The target was a DUF3039 domain-containing protein from Saccharopolyspora, possibly just one domain of it. Its binding site was made up of strand and loop residues together with a short helical stretch.

Target sequence: MPAESEEPEGCWAAFGYQNHVIPVGAVQAVGLCGVMADPADVGPRDGRPTCSVCSVEARSGDHRIVPFPSNE

Starting minibinder, 94 residues: NRKRISVKRVIRILDDMKDAIGDEFGDDGKALKNQVRDHRASFELLSKKGLIDERARKEVNRLLRVLRRNRDGTSDRRLRRIIRRRMRRLRRLM

Computed backbone of the complex, before any changes:
Amino acid sequence: MPAESEEPEGCWAAFGYQNHVIPVGAVQAVGLCGVMADPADVGPRDGRPTCSVCSVEARSGDHRIVPFPSNE
Amino acid sequence: NRKRISVKRVIRILDDMKDAIGDEFGDDGKALKNQVRDHRASFELLSKKGLIDERARKEVNRLLRVLRRNRDGTSDRRLRRIIRRRMRRLRRLM
């Protein structure tokens, strides 16, 4: 039962005015900074500014960054 | 004695903050405005969902953490004051 060794996974995603990190497998699209998005408005990382709070939270929480899930 | 979080008051504080920042603080101001706008949209979404005192309280706490990081990351005295005043107003809703 090595559940305590499981690393949380996150991916960069574009919504709102920035690129944010969202947890992979989460029910709702919520950036690590706390910004919530309508799932229909979330896309893969693009040219928007990087959310510095998401960067810090992902590092301090030891998130493993994985590719944004593709529907295609 | 837990009070309901007024999402409308949170949004008003964020709008007031965006207006107070204006265009005067260069890249630091722009970055903070982006975060303010993103959090504002998040509270709008919460309001539409007919939500959730526990979720709103959690999101105000996250917003306070964001504002604290921005306050600590800027040396401009006027911008720091803008952030501090808005943090105080947000804490009063809690």
């Amino acid at each position: 039962m090595p559940a305590e060794s499981e690393e949380p996974e996150g991916c960069w995603a574009a919504f709102g005015y920035q690129n944010h990190v969202i947890p992979v497998g989460a029910v709702q699209a919520v950036g690590l900074c706390g910004v919530m998005a309508d799932p229909a408005d979330v896309g893969p990382r693009d040219g928007r500014p990087t959310c510095s709070v998401c960067s810090v939270e992902a590092r301090s929480g030891d998130h493993r960054i994985v590719p944004f899930p593709s529907n295609e | 004695n837990r009070k309901r979080i007024s999402v409308k008051r949170v949004i008003r504080i964020l709008d007031d903050m965006k207006d107070a920042i204006g265009d005067e603080f260069g890249d630091d101001g722009k970055a903070l405005k982006n975060q303010v706008r993103d959090h504002r949209a998040s509270f709008e979404l919460l309001s539409k969902k007919g939500l959730i005192d526990e979720r709103a309280r959690k999101e105000v706490n996250r917003l306070l953490r964001v504002l604290r990081r921005n306050r600590d990351g800027t040396s401009d005295r006027r911008l720091r004051r803008i952030i501090r005043r808005r943090m105080r107003r947000l804490r009063r809703l809690m």

Every structure here was predicted, and every effect came from a computed assessment of the interface rather than a measurement.

In the starting model, binder helix 2 lay against target G16 to H20 and the loop from G34 to A37. Binder helix 3 reached the same loop, target Q28, and the target helix bearing V53, V56 and E57. Each mutant was made from, and compared with, the working design, meaning the best sequence up to that point.

## Mutant 1: D38→Y + R62→W + R69→P

Binder D38 had hydrogen-bonded to target Q18, H20 and the Y17 backbone. Binder R62 had rested on target G34, while R69 had touched target V56 and formed a salt bridge with E57. The mutant ranked far worse, and no reliable binding pose emerged. Two bulky rings and a proline within a helix were all plausible causes, but their effects could not be separated.

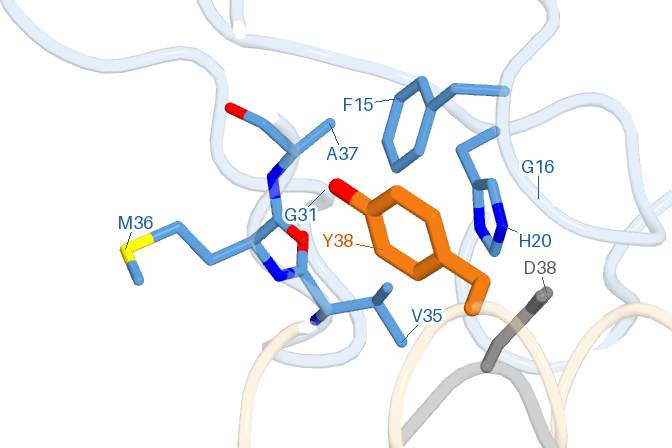
Binder D38→Y laid onto the working design's pose, with the old side chain gray, the new one orange, and target residues including G16, H20 and V35 blue. Dashes in these pictures mark polar contacts in a single prediction; the text goes by what most predictions agree on, which may be fewer bonds.

## Mutant 2: D38→A

Besides making its hydrogen bonds, binder D38 had nestled against target G16, Y17 and V35. The calculation strongly disfavored alanine. The binder could no longer be placed with confidence. Since alanine is small and suits helices, the likely cause was loss of the carboxylate and its hydrogen bonds.

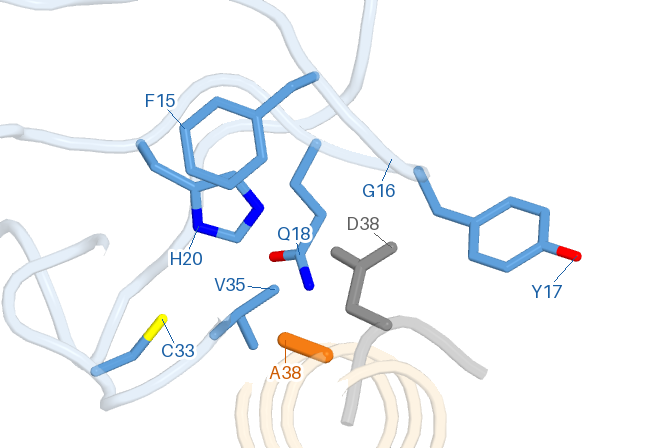
Binder D38→A beside target G16, Y17, Q18, H20 and V35.

## Mutant 3: R69→H

Binder R69, on helix 3, had lain against target V56 and paired with E57. Histidine came out ahead in the prediction and entered the working design. H69 hydrogen-bonded to target S52 and packed against V53. A compact polar ring may have fitted this part of the target helix better than a long, flexible arginine, especially as binder R65 already offered target E57 a positive partner.

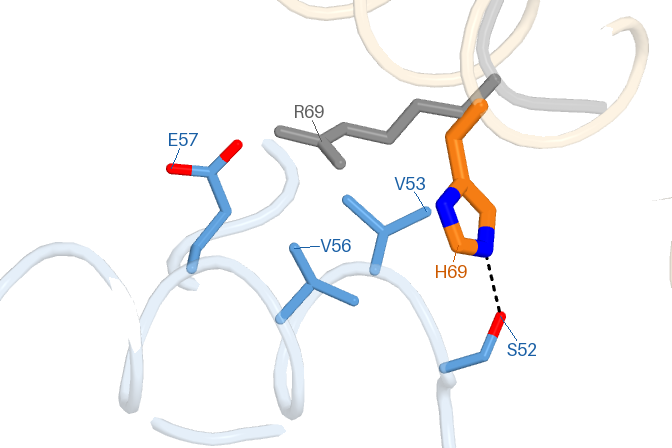
Binder R69→H with target S52, V53, V56 and E57.

## Mutant 4: L46→E

Binder L46, on helix 2, had contacted target M36. With glutamate, predicted affinity was higher, and the swap was carried forward. E46 still leaned on target M36, while binder S42 stopped packing against that residue but kept its hydrogen bond to the backbone. Glutamate's methylene groups may have preserved the nonpolar contact while its charged tip faced water.

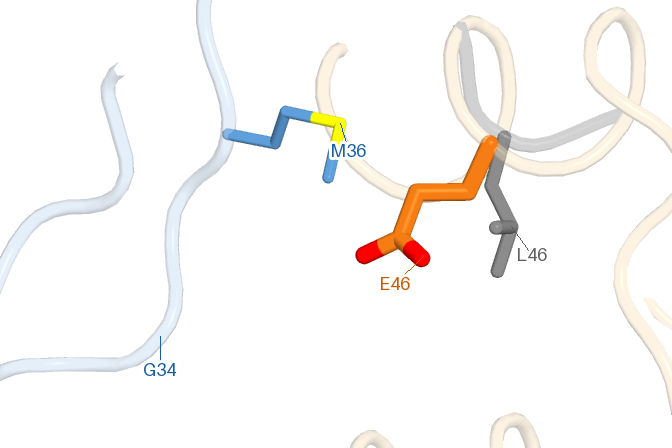
Binder L46→E near target G34 and M36.

## Mutant 5: H39→M + S42→V + R62→H

Binder H39 and S42 had both touched target V35, with S42 also bonding to the target M36 backbone, and binder R62 had covered target G34. Together the swaps gave a much poorer predicted binder. Its position on the target was uncertain. Valine lacks serine's hydroxyl and histidine lacks arginine's reach, though no one swap could be blamed.

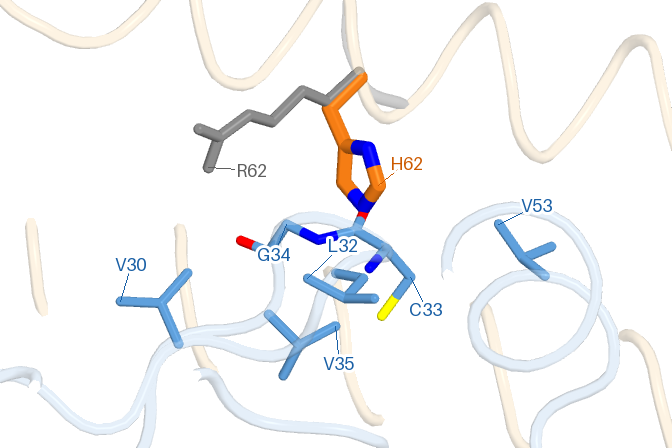
Binder R62→H overlaid on the working design's pose, near target L32, C33, G34 and V35.

## Mutant 6: R37→F

Binder R37 had lain against target Y17. Phenylalanine ranked about the same, so the working design kept arginine. F37 also met target Y17, suggesting that the tyrosine accepted either an aromatic ring or arginine's long chain and flat tip.

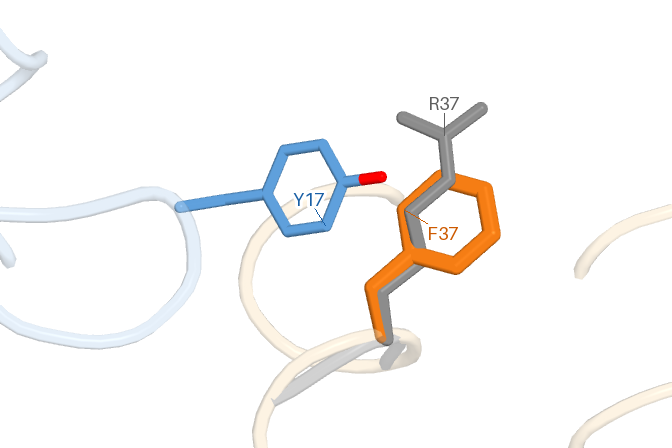
Binder R37→F next to target Y17.

## Mutant 7: R62→E

Binder R62 had packed against the target loop at G34. Predicted affinity was far lower with glutamate. The model found no dependable arrangement of the two chains. Glycine leaves the backbone accessible, and a negative charge may have been ill suited to the loop's carbonyl oxygens. The shorter side chain may also have lost packing.

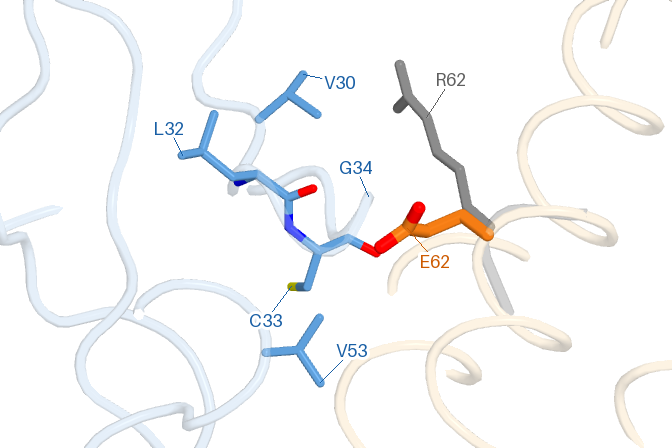
Binder R62→E placed on the working design's pose, with target V30, L32, C33 and G34.

## Mutant 8: R55→I

Binder R55 had hydrogen-bonded to target Q28 in the starting model, but in the working design it only grazed target M36. Isoleucine came out behind in the prediction. I55 made no consistent contact with the target. So small a contact change explained little, though a branched, nonpolar residue may have suited this peripheral helix position less well.

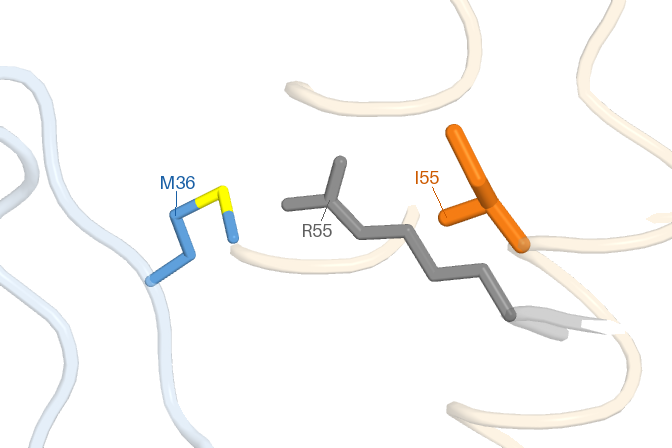
Binder R55→I and target M36.

## Mutant 9: N34→Q + D38→G + R62→I

Binder N34 had touched target Y17 and Q18, binder D38 had bonded to both and to target H20, and binder R62 had sat on target G34. The combination was heavily disfavored by the calculation. No convincing complex formed. Removing the aspartate might have sufficed, as it did with alanine, and glycine also tends to loosen helices. The other swaps could not be judged individually.

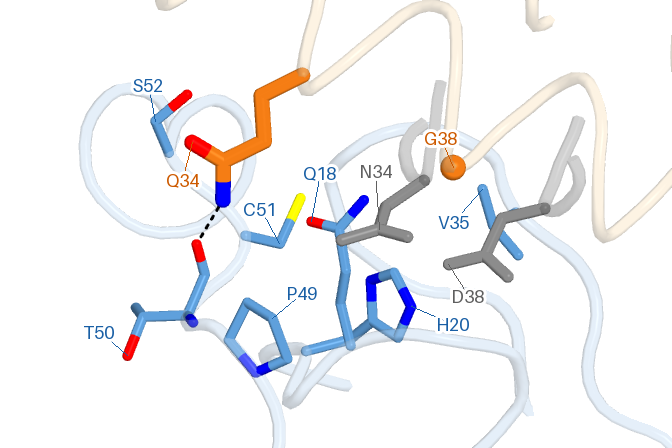
Binder D38→G + N34→Q with target residues including Q18, H20 and V35.

## Mutant 10: Q35→M + H39→N + R65→K

Binder Q35 had brushed target Q18, C51, S52 and V53. Binder H39 had contacted target V35, and binder R65 had made the salt bridge to target E57. This mutant fell far behind in the prediction. Its pose was unresolved, so contacts could not identify the cause. Lysine kept the positive charge, which pointed more toward changes in shape or hydrogen bonding somewhere among the three.

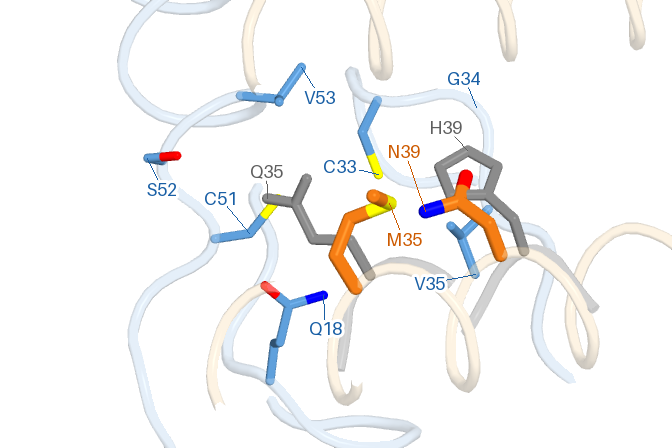
Binder Q35→M + H39→N superimposed on the working design's pose, near target Q18, V35, C51 and V53.

## Mutant 11: E46→D

Binder E46 had rested against target M36. Shortening it by one methylene made a far poorer predicted binder. D46 still touched target M36, and new packing appeared between binder D38 and target H20 and between binder L45 and target D38. However, binder H69 lost its hydrogen bond to target S52. Aspartate is a weaker helix former than glutamate or leucine and offers less nonpolar surface, so it may have shifted how the binder sat.

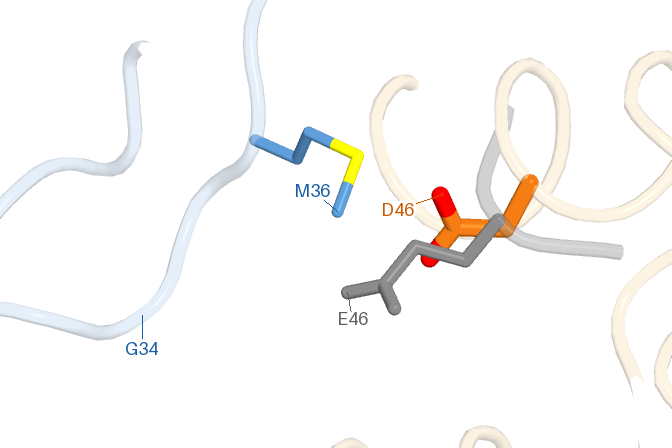
Binder E46→D beside target G34 and M36.

## Mutant 12: R55→W

Binder R55 had made only glancing contact with target M36. Tryptophan ranked much worse. W55 packed against that methionine, but binder S42 lost its packing on target V35. The large ring may have gained a contact at the rim at the expense of the central fit. Taken with isoleucine, this suggested a preference for a flexible, polar side chain here.

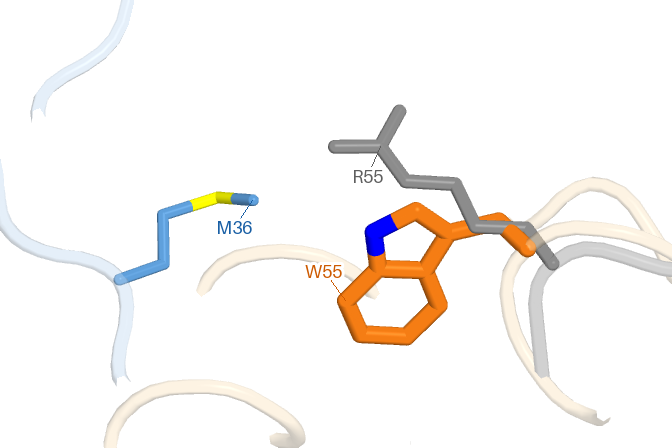
Binder R55→W next to target M36.

## Mutant 13: D38→I

Binder D38 had sat among target G16, Y17 and V35, bonding to the Y17 backbone, Q18 and H20. Isoleucine left predicted affinity much lower. The model could not settle on a binding mode. As with alanine, a hydrocarbon side chain apparently could not replace the polar network, even with a target valine nearby.

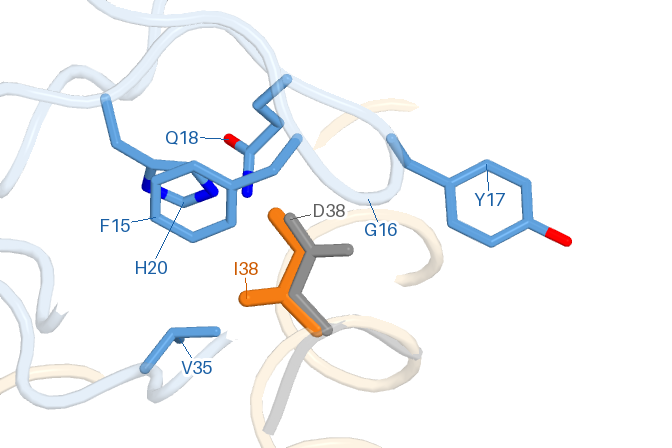
Binder D38→I laid onto the working design's pose, among target G16, Y17, Q18, H20 and V35.

## Mutant 14: Q35→H + A41→D + E59→D

Binder Q35 had only skimmed target Q18 and C51 to V53. Binder A41 had lacked a steady partner, and binder E59 had lightly touched target G34. The calculation favored this mutant, and all three swaps joined the working design. H35 hydrogen-bonded to target Q18 and packed against C51 and V53, whereas binder D41 and D59 merely grazed target Y17 and G34, respectively. A histidine linking two parts of the site was a plausible explanation, but no swap was tested alone.

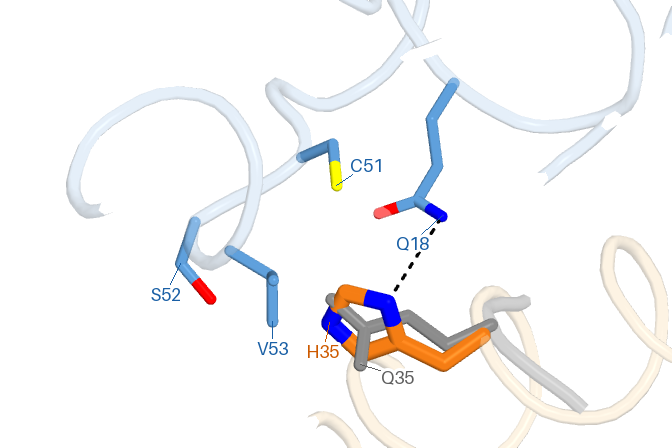
Binder Q35→H with target Q18, C51, S52 and V53.

## Mutant 15: N34→Y + D38→F + E46→L

Binder N34 had lain against target Y17 and Q18, binder D38 had held its hydrogen bonds close by, and binder E46 had touched target M36. The result ranked far below the working design. It had no trustworthy pose. Leucine had already trailed glutamate at position 46, and phenylalanine could not make aspartate's bonds, so both may have contributed. The tyrosine's effect remained unknown.

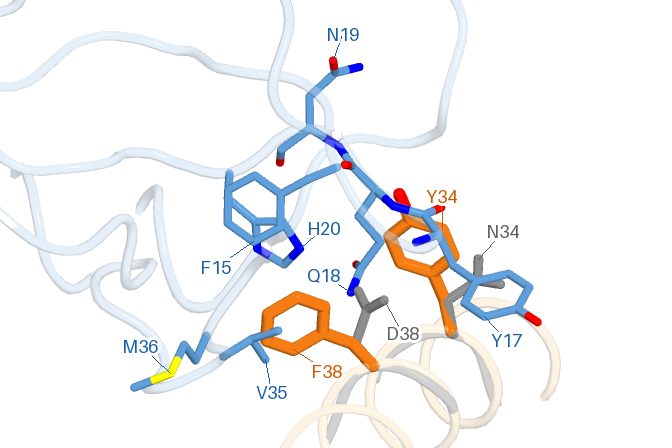
Binder D38→F + N34→Y overlaid on the working design's pose, near target Y17, Q18, H20 and V35.

## Mutant 16: V66→K

Binder V66 had made a nonpolar contact with target V53. Lysine was strongly disfavored by the calculation. The binder's placement became unreliable, probably because a long, charged side chain was hard to accommodate where two valines had met.

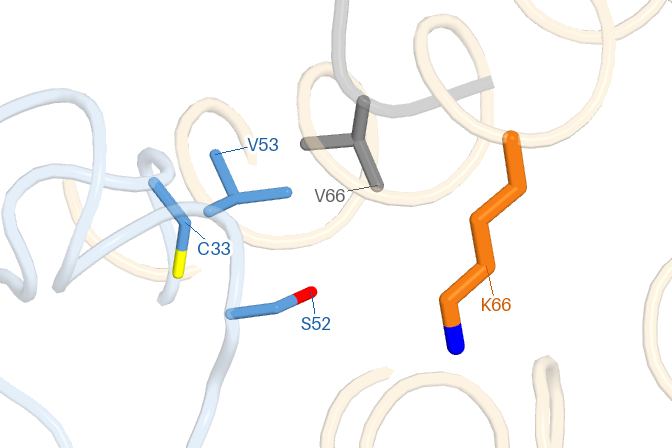
Binder V66→K placed on the working design's pose, beside target C33, S52 and V53.

## Mutant 17: D23→E

Binder D23 lay in a loop and had no regular contact with the target. Glutamate came out far behind in the prediction. No well-defined complex was obtained, and interface contacts did not explain why. Aspartate often stabilizes turns by bonding to nearby backbone, so an effect on the binder's own fold was possible.

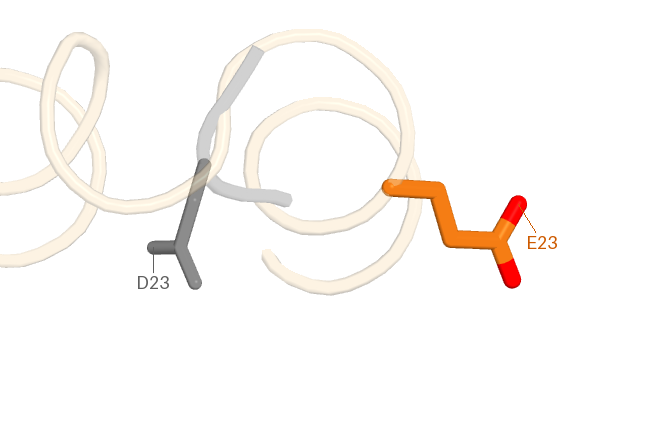
Binder D23→E on the working design's pose, with no target residue near enough to draw.

## The resulting design

The best design was mutant 14, which carried Q35→H + A41→D + L46→E + E59→D + R69→H relative to the start. It ranked far better than the starting design, and its interface was predicted with confidence.

Final sequence: NRKRISVKRVIRILDDMKDAIGDEFGDDGKALKNHVRDHRDSFELESKKGLIDERARKDVNRLLRVLRHNRDGTSDRRLRRIIRRRMRRLRRLM

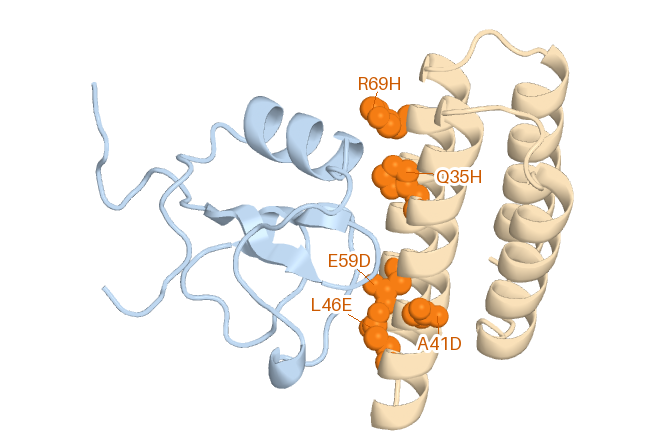
The whole final complex, with the target pale blue, the binder pale orange, and side chains that differ from the start as orange spheres.

## What the predictions favored

On binder helix 2, the clearest preference was for aspartate at 38, hydrogen-bonded to target Q18, H20 and the Y17 backbone. Glutamate at binder position 46 ranked above both leucine and aspartate against target M36, while position 37 accepted arginine or phenylalanine against target Y17. Binder H35 linked target Q18 to C51 and V53, though its support came only from a combined mutant. Binder N34, H39, S42 and L45 completed this face but were never varied alone.

On binder helix 3, the predictions favored arginine at 62 over target G34, a small nonpolar valine at 66 against target V53, and histidine at 69 bonding to target S52. Binder R65 supplied the salt bridge to target E57, although its contribution was not isolated.

The changes to avoid in the binder, by these predictions, were replacing D38, putting a negative charge at 62 or lysine at 66, shortening E46 to aspartate, placing bulky hydrophobic residues at 55, and lengthening the loop residue D23, even though it lay away from the target.